Engineer: The target is an archaeal ArnR1-like winged helix-turn-helix domain-containing protein, possibly just one domain of it. The site spans helices, a short loop and a strand, and the binder is a nanobody.

Target sequence: MKESEYRSKMRIIFDILDTIDEEGEAKITTILYRANLSYDRLKRYLNELMGAGLVKEETDRKGRKLFYLTGNGRKMLNELRKVISLADAFGLRV

Starting binder: QVQLQESGGGLVQAGGSLRLSCAASGNTSSIYSMGWYRQAPGKEREFVASITSDGSTNYADSVKGRFTISRDNAKNTVYLQMNSLKPEDTAVYYCAVYRKIGGFVVLGTTYWGQGTQVTVSS

Folding the sequences together gives this model.
Amino acid sequence: MKESEYRSKMRIIFDILDTIDEEGEAKITTILYRANLSYDRLKRYLNELMGAGLVKEETDRKGRKLFYLTGNGRKMLNELRKVISLADAFGLRV
Amino acid sequence: QVQLQESGGGLVQAGGSLRLSCAASGNTSSIYSMGWYRQAPGKEREFVASITSDGSTNYADSVKGRFTISRDNAKNTVYLQMNSLKPEDTAVYYCAVYRKIGGFVVLGTTYWGQGTQVTVSS
């Protein structure tokens, strides 16, 4: 039986936040590729993260949308990283 | 438990203005982010604007420069001033609240209002 590739909401949020943090200011196409999400799913998560005050959207002078983490977004990412690392250490799927 | 009551929707001509209000009641002490989403017929609900308890604001690109979000922490009320309205702004506008508990924003539970209709005629 092939092993499942499911991701929990927690892991998906981590992947999005981690991608944005690595980029500093992330284009939506970069987030799509690195977080391995469909455009519709990513938009729903980004809407939630922006409404919750974890991610901000800015538009550069060329009209391109860029996303970056707020302070609370970075705080959430750091704690998610710890939780995921502990889960990995115990062989727990997140 | 947080209850949300929106007001201020209505019919307005293009180029006009409206001000939405949303008052929160119940267990309001942990409210962190208050904001607005909207849903047009046949479309998914989309983010409009949010403001945190410390005053940080966030806007969807489509409303920047036209809409202004503000809040009165003492009244647990958020406002959306909508200027230069366009027919594309026609939607049901929903108030949304996110709590912060133990220093973390809670993503598992979002509190929603019932919605208020905004209709912009050309």

Analyst: Every structure and binding effect here is computed, not measured. Numbering runs sequentially along each chain, with no antibody scheme, and residues are the binder's unless marked as the target's. Each variant builds on the best design so far, the template.

Engineer: If the template acquires N58T/R99T, which way does binding move?

Analyst: Probably nowhere; the prediction is flat. In CDR2, Asn58 hydrogen-bonds to the backbone of target Val55 and Glu57. The shorter threonine loses those bonds but still rests against target Lys56, suggesting they are dispensable. Position 99 in CDR3 makes no lasting contact either way.

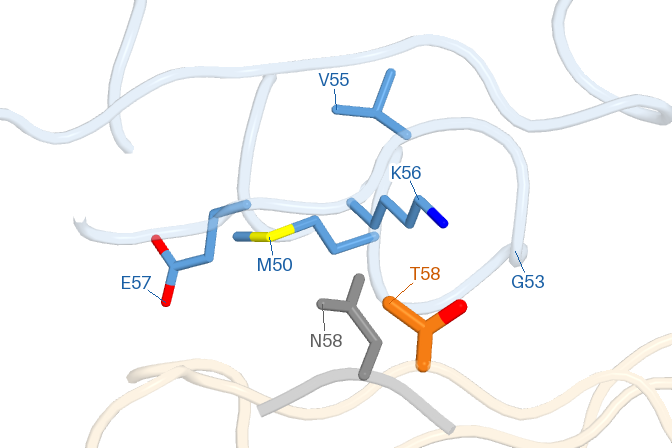
N58T near target Val55, Lys56 and Glu57, with the old side chain gray, the new one orange and target residues blue. The close-ups each come from a single predicted structure, whose polar contacts are dashed; a bond that most other predictions lack is treated as absent in the text.

Engineer: Is Y32R/S33G harmful or helpful?

Analyst: Very harmful, by prediction. In CDR1, Tyr32 hydrogen-bonds to target Asn72, while Ser33 bonds to the backbone of target Gly51 and touches target Ala52. Neither replacement holds a contact. Glycine may also loosen the loop, but either substitution could be responsible.

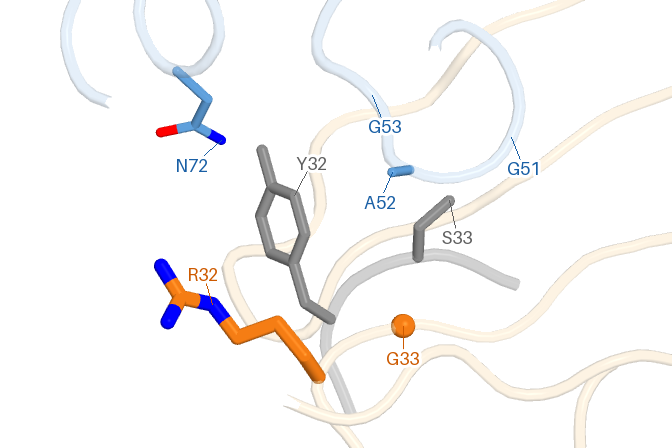
Y32R/S33G near target Gly51, Ala52 and Asn72.

Engineer: Is the L107V version a better binder than the template?

Analyst: No, it is modelled as poorer. Leu107 in CDR3 lies against target Leu54, its backbone bonding to target Lys9. Valine loses both contacts and meets target Glu48 instead, probably lacking the reach for the hydrophobic partner.

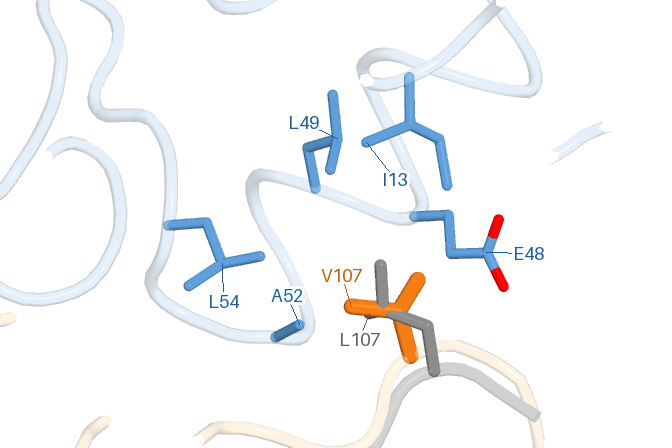
L107V near target Glu48 and Leu54.

Engineer: Is T52Y/L107I predicted to be the better binder?

Analyst: No, predicted worse. Thr52 in CDR2 only grazes target Gly53; tyrosine packs there and bonds to the backbone of target Met50, which Ser50 releases. Ile107 keeps target Leu54 and adds target Ile13, but loses the bond to target Lys9. Crowding at 52 or altered branching at 107 could be the cost.

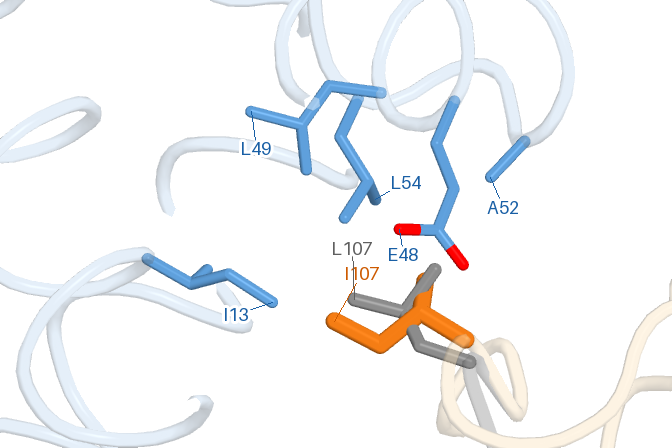
L107I near target Ile13 and Leu54.

Engineer: Report the expected outcome of F104L.

Analyst: Likely improved, and this becomes the template. Both side chains at this CDR3 position lie against target Lys75 and Glu79, so the contacts don't explain the gain. The smaller leucine may fit that helix more easily.

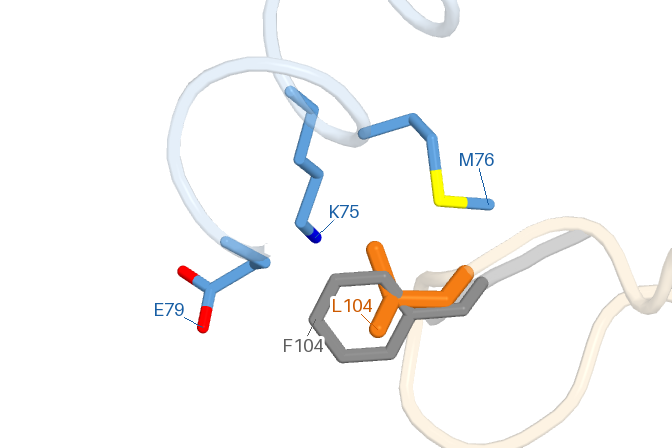
F104L near target Lys75, Met76 and Glu79.

Engineer: What does N58Y/L107Y do to the strength of the complex?

Analyst: It is predicted to weaken it greatly. Tyr58 adds packing against target Gly53 and Thr70 but loses the backbone bond to target Val55, and Thr57 loses its bond to target Lys56. Tyr107 trades target Leu54 for target Lys9, Ile13, Glu48 and Leu49. The rings touch more residues, yet may be too bulky to seat well.

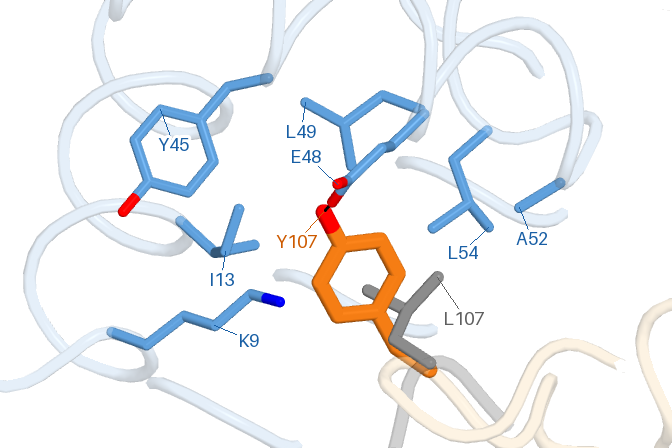
L107Y near target Lys9, Ile13, Glu48 and Leu54.

Engineer: Suppose the template acquires Y98H/L107D. Where does binding go?

Analyst: Sharply downward, in the prediction. His98 in CDR3 retains tyrosine's contacts with target Gly51 and Ala52. Asp107 leaves target Leu54 and only brushes target Lys9. A carboxylate plausibly suits this partly hydrophobic patch poorly, though its effect isn't isolated.

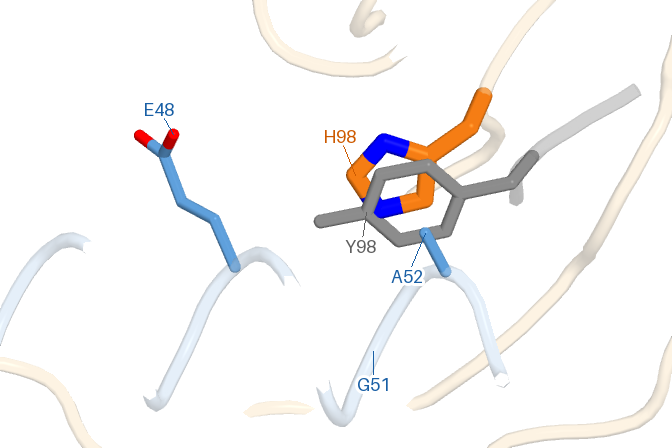
Y98H near target Glu48, Gly51 and Ala52.

Engineer: Does S33H/L107Y help or harm?

Analyst: It is predicted to harm binding badly. No reliable arrangement of the complex emerges, so the new contacts are unknown. Both substitutions add bulk, where Ser33 meets target Gly51 and Ala52 and where Leu107 meets target Leu54, so crowding is possible.

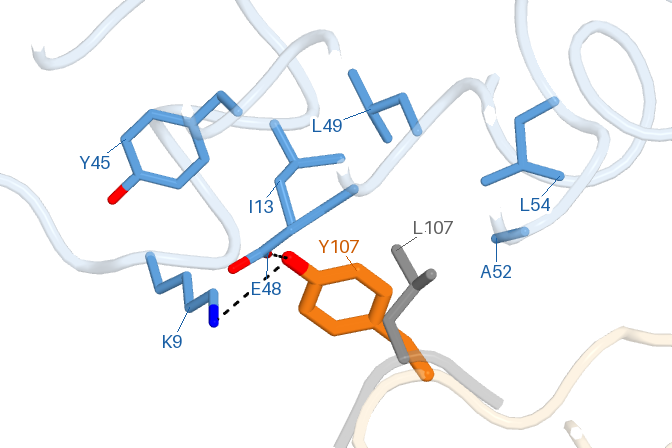
L107Y with target Ile13, Glu48, Leu49 and Leu54.

Engineer: Does Y32F/V106L make a better binder than the template?

Analyst: Yes, it is computed to be better, and both join F104L in the template. Lacking the hydroxyl, Phe32 loses its hydrogen bond to target Asn72 but stays packed there. Position 106 in CDR3 has no stable contact before or after, while Leu104 shifts from target Lys75 to target Met76. That more hydrophobic pairing may help, but neither substitution can be credited alone.

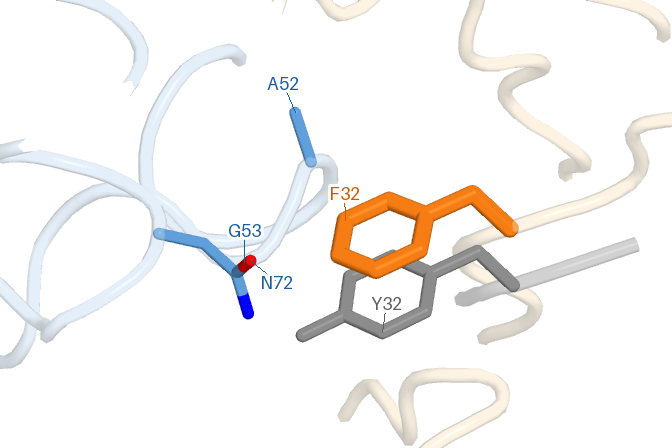
Y32F near target Ala52, Gly53 and Asn72.

Engineer: Is T52V/T110P predicted to bind better?

Analyst: No, predicted comparable, so the template stays. Valine is about threonine's size and still only skims target Gly53, now also target Ala52 and Asn72. Neither threonine nor proline at 110 in CDR3 engages the target.

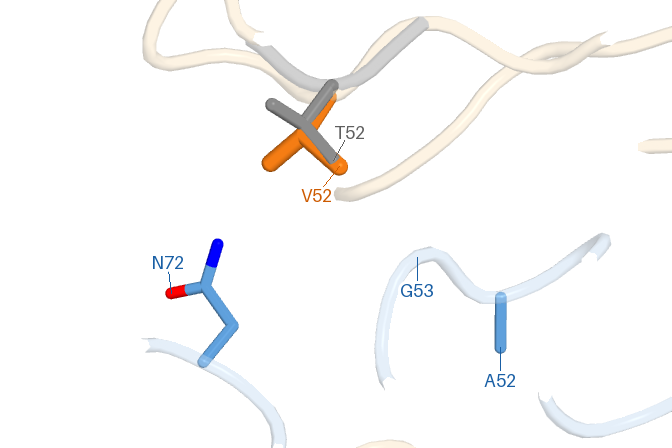
T52V near target Ala52, Gly53 and Asn72.

Engineer: Give the expected outcome of Y98D.

Analyst: Likely impaired. The ring covers target Gly51 and Ala52, whereas aspartate hardly reaches the latter. Ser33 and Tyr37 also lose contacts with target Gly51. Such small target residues probably favor a broad ring over a short, charged group.

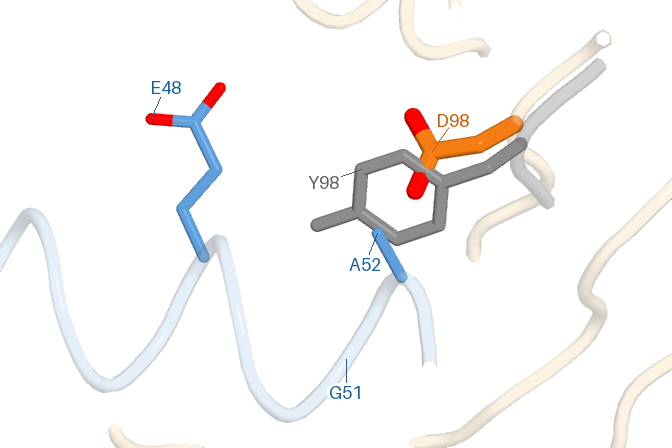
Y98D near target Glu48, Gly51 and Ala52.

Engineer: How does K100Q/V105L affect the strength of the complex?

Analyst: It weakens it, as modelled. In CDR3, Gln100 loses lysine's hydrogen bond to target Asn72, while Leu105 meets target Leu54 as valine does. That bond also vanishes in variants that hold level, so extra bulk at 105 may matter, though this pair can't establish it.

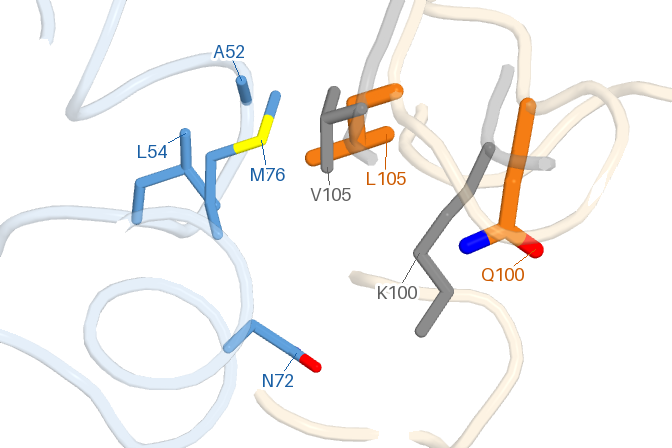
K100Q/V105L near target Leu54 and Asn72.

Engineer: If the template takes T52V alone, which way does binding move?

Analyst: It is expected to stay flat. Like threonine, valine only grazes the surface around target Gly53. Ser33 switches its hydrogen bond from the backbone of target Gly51 to that of target Ala52, with no evident net cost.

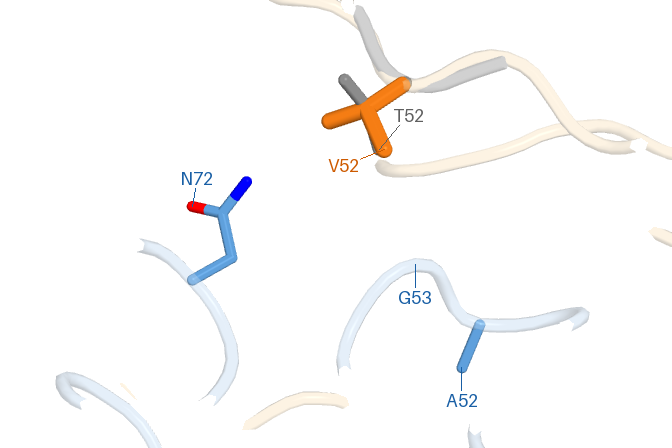
T52V beside target Ala52, Gly53 and Asn72.

Engineer: Is L104I harmful or helpful?

Analyst: Neither, by prediction, so leucine stays. Both isomers sit against target Met76 and Glu79, suggesting that branching matters little here.

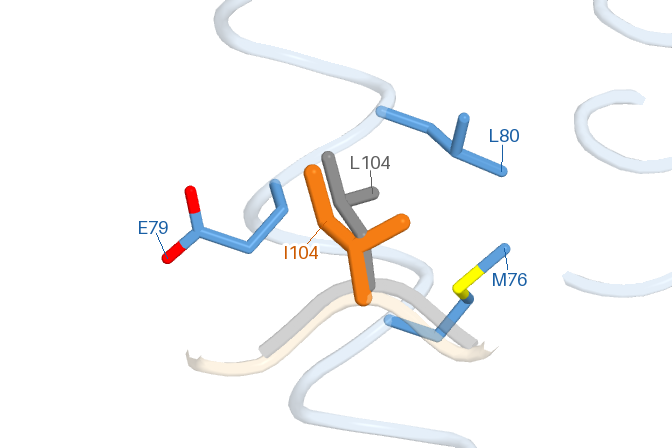
L104I near target Met76, Glu79 and Leu80.

Engineer: Is the T52V/T109S version better than the template?

Analyst: No, they're predicted to be on par. Val52 again makes only glancing contact around target Gly53. Position 109 in CDR3 holds no target contact with or without threonine's methyl group.

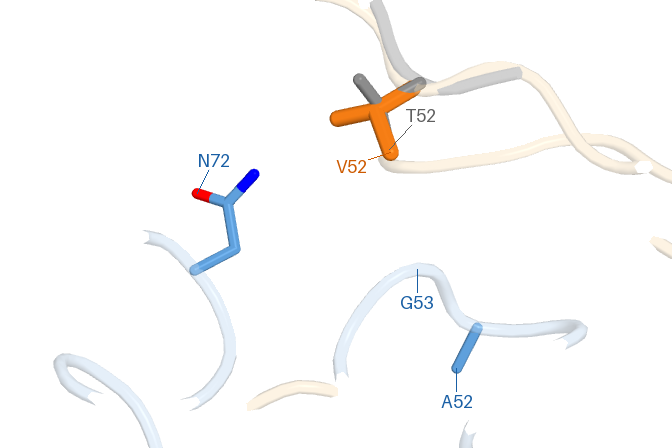
T52V with target Ala52, Gly53 and Asn72.

Engineer: Is L104F/V105P predicted to be the better binder?

Analyst: No, predicted worse. Phe104 keeps target Met76 and Glu79, and Pro105 keeps target Leu54 while adding target Met76, so packing partners don't explain it. Restoring phenylalanine reverses an earlier gain, and proline may constrain CDR3 awkwardly; either could contribute.

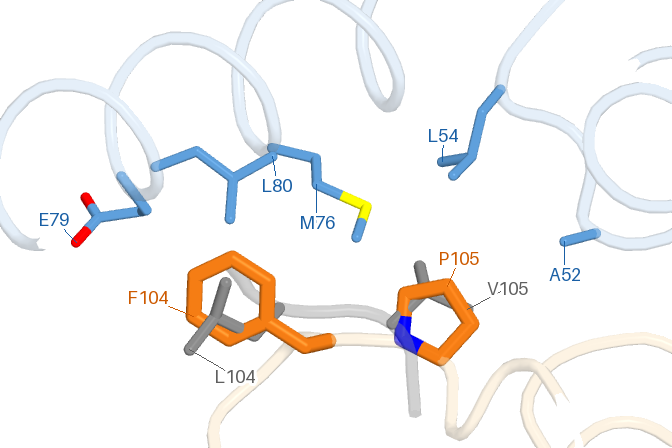
L104F/V105P near target Leu54, Met76 and Glu79.

Engineer: Report the expected outcome of I101Y.

Analyst: Likely comparable, and it isn't kept. Neither side chain at this CDR3 position settles against the target, so the ring presumably has nothing to add.

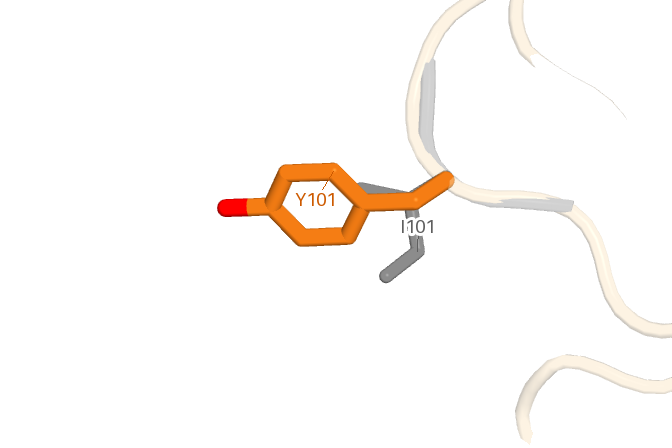
I101Y, with no target residue close enough to be drawn.

Engineer: Which design is best overall?

Analyst: The one carrying Y32F/F104L/V106L, predicted to bind far better than the start.

Final binder: QVQLQESGGGLVQAGGSLRLSCAASGNTSSIFSMGWYRQAPGKEREFVASITSDGSTNYADSVKGRFTISRDNAKNTVYLQMNSLKPEDTAVYYCAVYRKIGGLVLLGTTYWGQGTQVTVSS

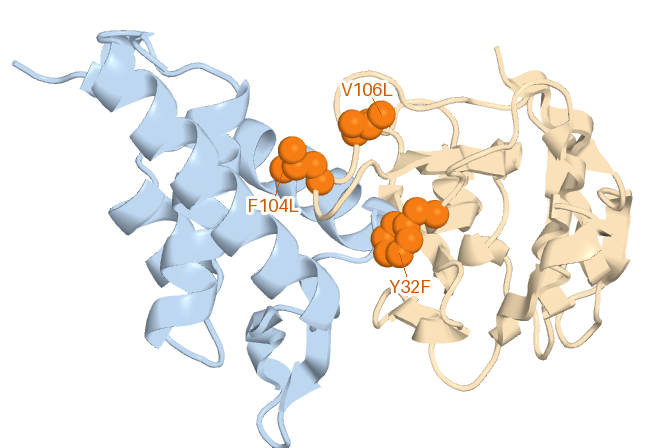
The whole final complex, target pale blue and binder pale orange, with the Y32F/F104L/V106L side chains as orange spheres.

Engineer: What does this target want from a binder?

Analyst: The predictions favor close cover of target Gly51 and Ala52, with a ring at 98 and a small hydrogen-bonding serine at 33. They favor aliphatic side chains along CDR3: leucine or isoleucine at 104 against target Met76 and Glu79, valine at 105 on target Leu54, and leucine at 107, which ends up against target Ile13, Glu48 and Met76. Phe32 and Leu106 are supported only as a pair.

The modelled interface also rests on unvaried framework residues: aromatic Tyr37 and Phe47 on target Asn47 and Gly51, and salt bridges from Glu44 to target Arg44 and from Lys64 to target Glu58. Valine at 52, threonine at 58 and the substitutions at 99, 101, 109 and 110 appear tolerated.

The predictions disfavor aspartate at 98, phenylalanine at 104 and valine at 107. With less certainty, since they come in pairs, they also disfavor isoleucine, tyrosine or aspartate at 107, tyrosine at 52 or 58, arginine at 32, and the replacements of Ser33 and Val105.